Editing a nanobody against a probable subtilase-type protease inhibitor

Target, probable subtilase-type protease inhibitor: MLRRSAAISAATLLCLAGAAGTAEAGSTSLYAPSAVVLSVGKGTDSGAFTVLRAATLSCMPGPSGTHPAPKAACAELKAGFAGGGFEGLLASPNPDRACPQHFDPVTVTLDGVWEGTRTSWQYTFSNACVMGVTLNGGEAFAF

Starting nanobody, numbered sequentially along the chain: QVQLQESGGGLVQPGGSLRLSCAASGTTISDNLMGWYRQAPGKERELVASISFFGLLRYAESVEGRFTISRDNVKNTLYLQMNSLKPEDTAMYYCRDWDTDSWGQGTQVTVSS

Predicted complex (target, then binder):
């Protein structure tokens, strides 16, 4: 029965004398890769979805890949990851921009491995304007 | 063959404005990730601004709020509107098409009194 404390608790690192070391001290004894394929396309994940843009991104080891700005994208993904997904990327929309109401959906996807766990995440925006407002200058899907 | 031709550079006083243009041929800029880079003497080339396939905009922190990237799909031309120019904006400015890994020859921007 192995238990890990949240990364927020700074005092826990020296208390890990259990069966295996943890936390940031355990990271050198455990390889936790983060490598994904990012895509952007038309449609929804439940309907007709056509990928129009894709990039590879490796953050551990890395940053590297075909993404045009791997360092910035990796930092953004790390900050946006919570609860098994990347909803943090959606958390700071542009309050000063309004979008038309038409439905021309754009979907972003992330698939691969994140911090050692197989990860699949997607989000559908009602149109490209809404995607721009919601992602608000973010790096991850700006390709 | 892809060609990118920059224009609109020049000498300007601090606080002034310039608009750079990049006329493209052999590629359709509305289909591609397009952007502007700059290189000051003795420095590495750096990204200034980009516009993605779906119109997502990105700016270097040093130019955000002062520079605006845009495109005209009819003229197949990329623009960089540069306002409130500072001496540190002095550089050679290059247009880039990531999809074709193509660069223009550059246009010089010099900001000094």
């Amino acid at each position: 029965m192995l238990r890990r404390s949240a990364a927020i608790s700074a005092a826990t690192l020296l208390c890990l004398a259990g069966a295996a070391g943890t936390a940031e001290a355990g990271s050198t004894s455990l390889y936790a890769p983060s490598a994904v394929v990012l895509s952007v396309g038309k449609g929804t994940d439940s309907g007709a979805f056509t990928v129009l843009r894709a990039a590879t991104l490796s953050c551990m080891p890395g940053p590297s890949g075909t993404h045009p700005a791997p360092k910035a994208a990796c930092a953004e993904l790390k900050a946006g990851f919570a609860g098994g997904g990347f909803e943090g990327l959606l958390a700071s929309p542009n309050p000063d921009r309004a979008c038309p109401q038409h439905f021309d959906p754009v979907t972003v996807t992330l698939d691969g491995v994140w911090e050692g766990t197989r990860t699949s995440w997607q989000y559908t925006f009602s149109n490209a304007c809404v995607m721009g407002v919601t992602l608000n200058g973010g790096e991850a899907f700006a390709f | 063959q892809v060609q990118l031709q920059e224009s609109g550079g020049g000498l300007v006083q601090p606080g002034g404005s310039l608009r750079l243009s990049c006329a493209a041929s052999g590629t359709t800029i509305s289909d591609n990730l397009m952007g502007w880079y700059r290189q000051a003497p003795g420095k590495e080339r750096e990204l200034v601004a980009s516009i993605s396939f779906f119109g997502l905009l990105r700016y270097a922190e040093s130019v955000e709020g002062r520079f605006t990237i845009s495109r005209d799909n009819v003229k197949n031309t990329l623009y960089l509107q540069m306002n409130s120019l500072k001496p540190e904006d002095t550089a050679m400015y290059y247009c880039r098409d990531w999809d074709t890994d193509s660069w223009g020859q550059g246009t010089q921007v010099t900001v000094s009194s």

All structures and binding effects here are model predictions, and experiments might show otherwise.

Design 1 makes the edits L33V and D99T. In CDR1, L33 rests against target P68 and F143; in CDR3, D99 forms a salt bridge with target R53. With these edits, the binder is predicted to grip the target far worse. No reliable pose emerges. Valine has less reach and threonine has no charge to pair with arginine, so either could be responsible.

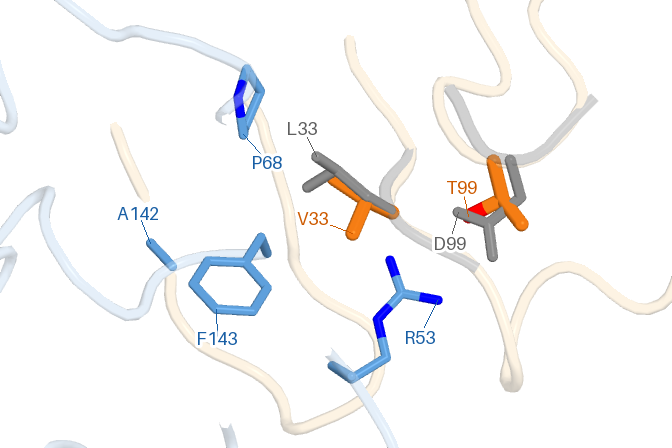
L33V and D99T laid onto the incumbent's pose near target R53, P68 and F143, with old side chains gray, new ones orange and target residues blue. In every panel, a dashed line is a polar contact in that particular model; some don't hold up in repeat predictions, and the text doesn't count them.

Design 2 tries F54L and L57A, both in CDR2. F54 nestles among target V40, G41, K42, L52, V106 and M131, while L57 only grazes target G137. Relative to the incumbent, the pair seems to strongly disfavor the modelled complex. The binder cannot be placed with confidence. Leucine may underfill the largely nonpolar site that holds the ring, though L57A could contribute.

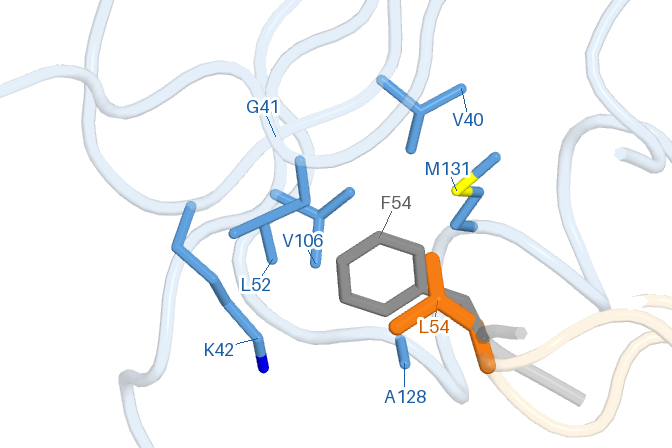
F54L among target V40, K42, L52, V106 and M131.

Design 3 combines F53D and R58H in CDR2. The binder's F53 lies against target L52 and R53, and its R58 contacts target A142 and makes a salt bridge with E139. Of the two designs, the better predicted binder is the incumbent. The variant adopts a different pose, where D53 pairs with target R97, and H58 touches target H102 and hydrogen-bonds to D104. These polar contacts apparently do not make up for the original arrangement.

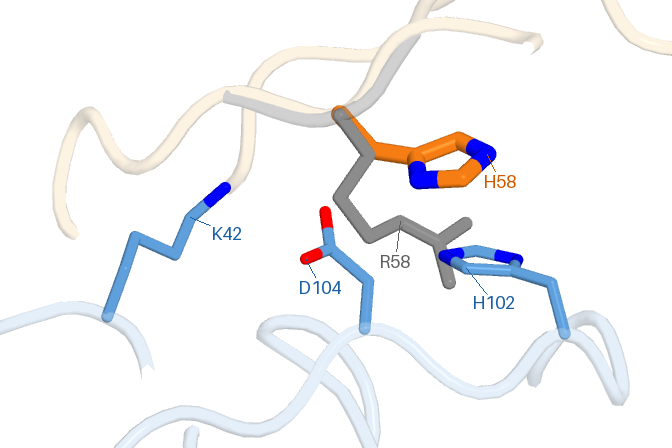
R58H near target K42, H102 and D104, with the old binder laid onto the new pose.

Design 4 carries S52D and F54I. The binder's S52, in CDR2, sits against target A142 and F143, and F54 fills the site around target V40 and M131. The computed grip on the target is much weaker, and the pose is uncertain. Aspartate may bring an unpaired charge to a nonpolar surface, and branched isoleucine may be a poor substitute for a flat ring.

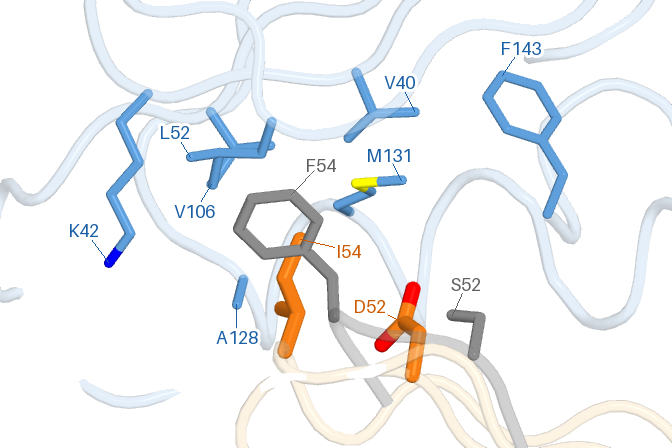
F54I and S52D with target V40, V106, M131 and F143.

Design 5 pairs L33D with L56I. L33 covers target P68 and F143, and L56, in CDR2, meets target A142 and the helix residue M131. Complex formation is predicted to be far less favorable than for the incumbent, with no dependable pose. Burying a carboxylate against proline and phenylalanine is probably costly, but the shifted branch at position 56 may also matter.

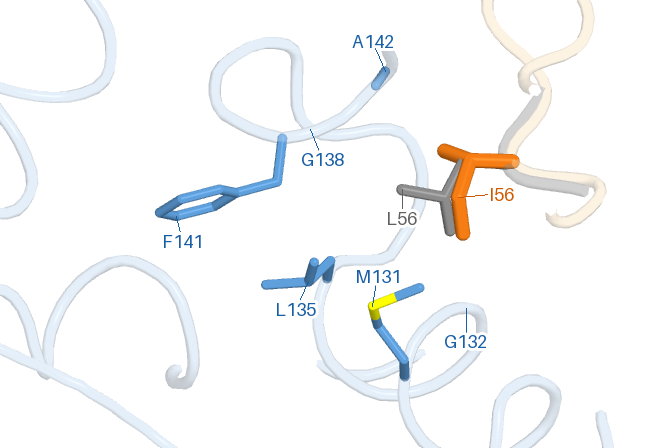
L56I laid onto the incumbent's pose near target M131, F141 and A142.

Design 6 introduces L33M and F53M, replacing the leucine on target P68 and F143 and the ring on target L52 and R53. Between incumbent and variant, the prediction favors the incumbent as a binder. The variant's placement is unresolved. Both positions stay hydrophobic, so shape may count too: flexible methionine has neither leucine's branch nor phenylalanine's flat face.

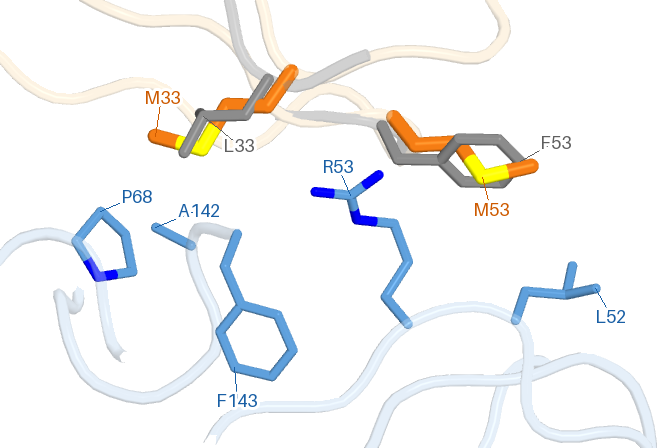
L33M and F53M beside target L52, R53, P68 and F143.

Design 7 joins F54L to W98L. F54 occupies the site lined by target V40, L52, V106 and M131, while W98 in CDR3 brushes target P68. This binder is expected to hold the target far more weakly, and it finds no convincing pose. F54L has now fared badly with two different partner edits, both at marginal contacts, which points toward the lost ring without isolating it.

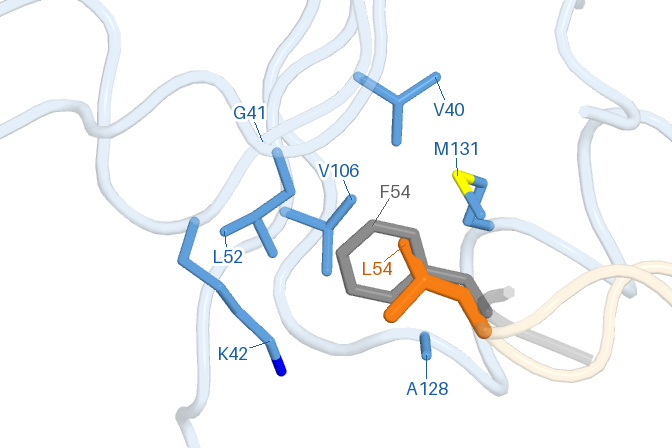
F54L surrounded by target V40, G41, K42, L52, V106 and M131.

Design 8 makes F53Y and D99Y. Both original residues meet target R53, F53 with its ring, which also touches target L52, and D99 with its charge. Against the incumbent, the edits appear to disfavor the predicted complex sharply. No pose is trustworthy. F53Y adds only a hydroxyl, whereas D99Y trades a salt bridge for bulk, making it the likelier cause.

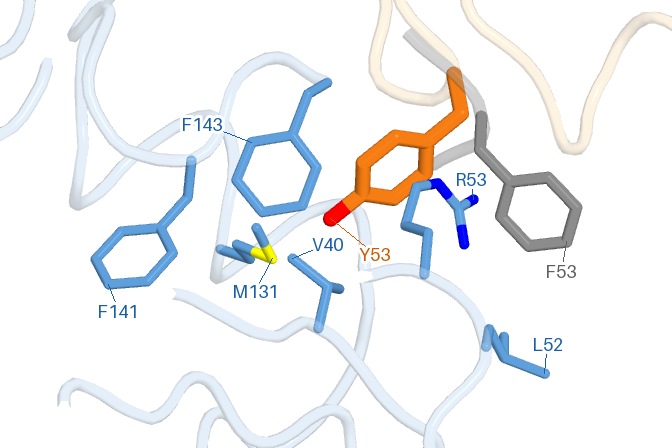
F53Y near target L52, R53 and F143.

Design 9 makes I29V and N32T in CDR1. I29 has no consistent contact with the target, and N32 only skims target R53. Of the two designs, the better predicted binder is the variant, which becomes the incumbent with both edits carried forward. V29 still makes no stable contact, T32 still skims R53, and the backbone hydrogen bond between binder D31 and target R53 disappears. The contacts do not explain the gain; a change in loop shape is one possibility.

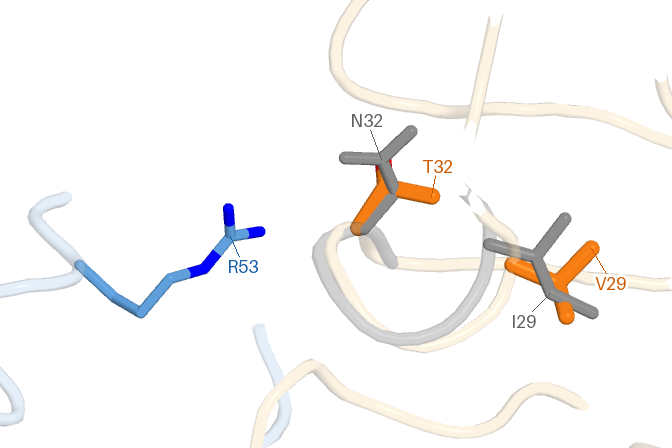
N32T and I29V with target R53.

Design 10 tries F53L and F54Y. F53 leans on target L52 and R53, and F54 reaches in toward target V40, V106 and M131. With these edits, the modelled grip is far worse, and no clear pose results. Position 54 stays aromatic, but its new hydroxyl may lack room or a partner. Losing the ring at position 53 could equally be to blame.

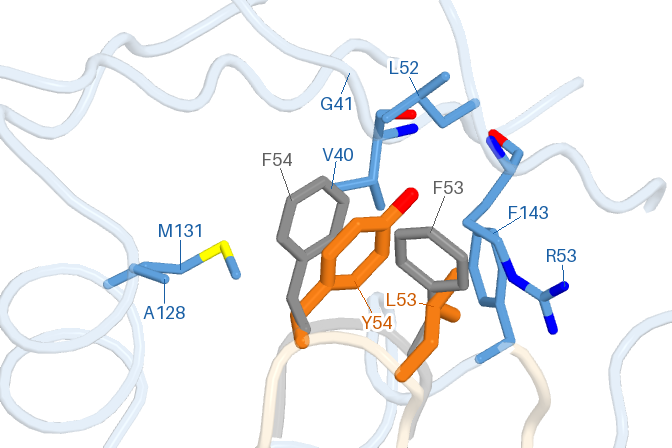
F54Y and F53L laid onto the incumbent's pose near target V40, L52, R53 and M131.

Design 11 combines S52V and F54R. The binder's S52 adjoins target A142 and F143, and F54 sits between target K42 and nonpolar neighbors such as V106. The pair is predicted to work heavily against complex formation, leaving the pose undetermined. Arginine would put a positive charge in a greasy site next to a lysine, and valine may crowd the space serine occupied.

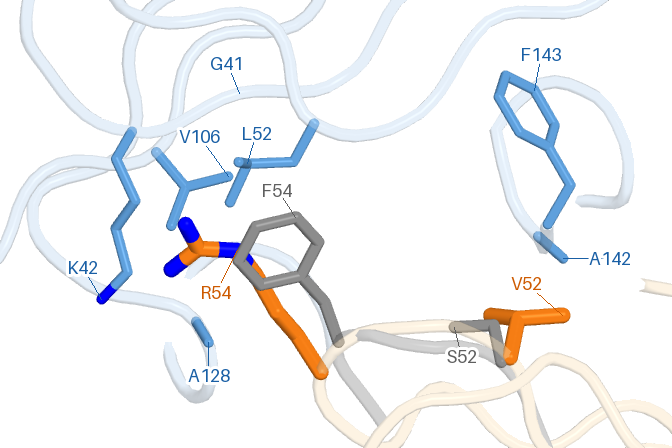
F54R and S52V laid onto the incumbent's pose near target K42, V106, A142 and F143.

Design 12 carries S52G and F54V, changing the serine on target A142 and F143 and the ring beside target V40 and M131. The incumbent is by far the better predicted binder, and the variant has no credible pose. Both side chains shrink, probably leaving gaps, and glycine may loosen CDR2.

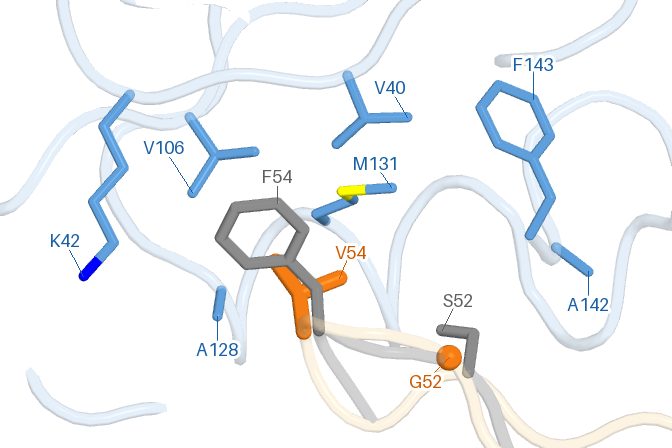
F54V and S52G with target V40, V106, M131, A142 and F143.

Design 13 pairs F53Y with R58I. F53 contacts target L52 and R53. In the current incumbent, R58 runs along target G137, G138, E139 and A142 and hydrogen-bonds to the G137 backbone. With these edits, the binder is predicted to grip the target better, and it becomes the incumbent. Y53 keeps the old ring's contacts. I58 gives up G137 and G138, retains E139 and A142, and gains target P68 and A69. This nonpolar packing between two target loops plausibly outweighs the lost hydrogen bond, though the hydroxyl of Y53 may also help. That F53Y is tolerated here strengthens the suspicion of D99Y in design 8.

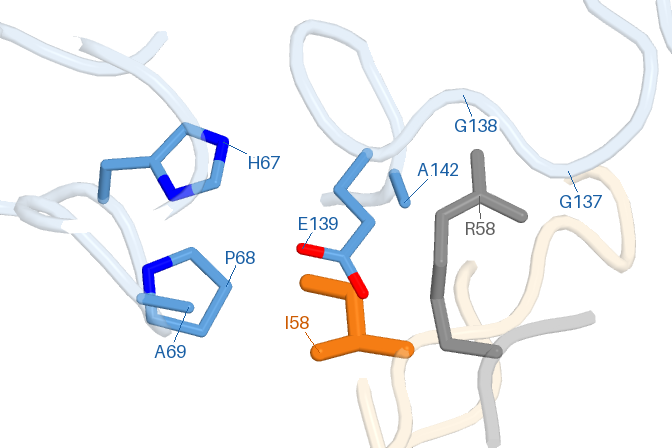
R58I among target P68, A69, G137, E139 and A142.

Design 14 introduces S52R and Y59L in CDR2. S52 is tucked against target A142 and F143, while Y59 lightly touches target E139. Relative to the incumbent, the modelled complex seems much less favorable, and the binder has no well-supported placement. A long, charged arginine probably cannot fit where serine does, although Y59L is not tested separately.

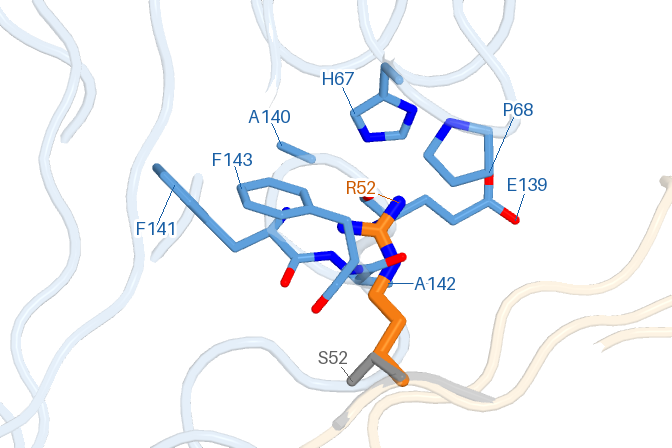
S52R laid onto the incumbent's pose near target P68, E139, A142 and F143.

Design 15 makes L33V and L56Y. L33 spans target P68 and F143, and L56 fits against target M131, F141 and A142. Of the two designs, the incumbent is expected to bind much better. V33 keeps F143 but loses P68, and Y56 only grazes target M131, L135, F141 and A142. Binder S52 loses target F143, and I58 loses target P68 and A69. New contacts form from binder Y37 to the target P68 backbone, a hydrogen bond, from binder L47 to target A69, and from binder F54 to target A128. The shorter valine and bulkier tyrosine seem to shift the binder, trading close packing for a poorer fit.

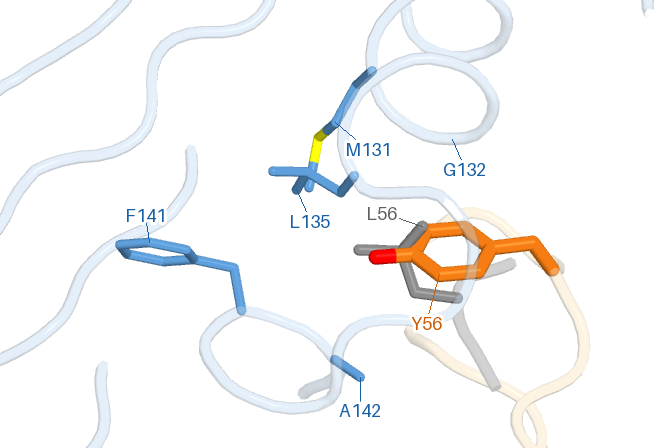
L56Y near target M131, L135, F141 and A142.

The best design overall is design 13, carrying I29V, N32T, F53Y and R58I. It is predicted to bind far better than the starting nanobody, with moderate confidence in its interface.

Final sequence: QVQLQESGGGLVQPGGSLRLSCAASGTTVSDTLMGWYRQAPGKERELVASISYFGLLIYAESVEGRFTISRDNVKNTLYLQMNSLKPEDTAMYYCRDWDTDSWGQGTQVTVSS

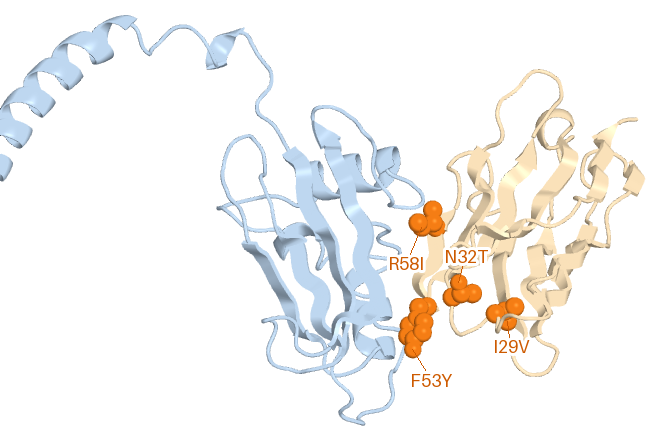
The whole final complex, with the target pale blue, the binder pale orange and side chains that differ from the start as orange spheres.

The predictions favor a mostly nonpolar interface centered on CDR2, though every edit came with a partner, so preferences at single positions are inferred. Binder position 54 appears to want phenylalanine, seated among target V40, K42, L52, V106 and M131; every design with a smaller, charged or hydroxyl-bearing residue there does far worse. Position 53 suits an aromatic ring against target L52 and R53. Position 52 favors a small serine beside target A142 and F143. Leucine suits both position 33, on target P68 and F143, and position 56, on target M131, F141 and A142. Isoleucine at 58 links target P68 and A69 to E139 and A142.

Outside that core, the favored design keeps W98 against target P68 and the salt bridge from D99 to target R53, and it carries V29 and T32 for reasons the contacts leave open. The predictions argue against putting charge into the nonpolar patches, shrinking the side chains that cover them, adding bulk at 52 or 56, and removing the acid at 99.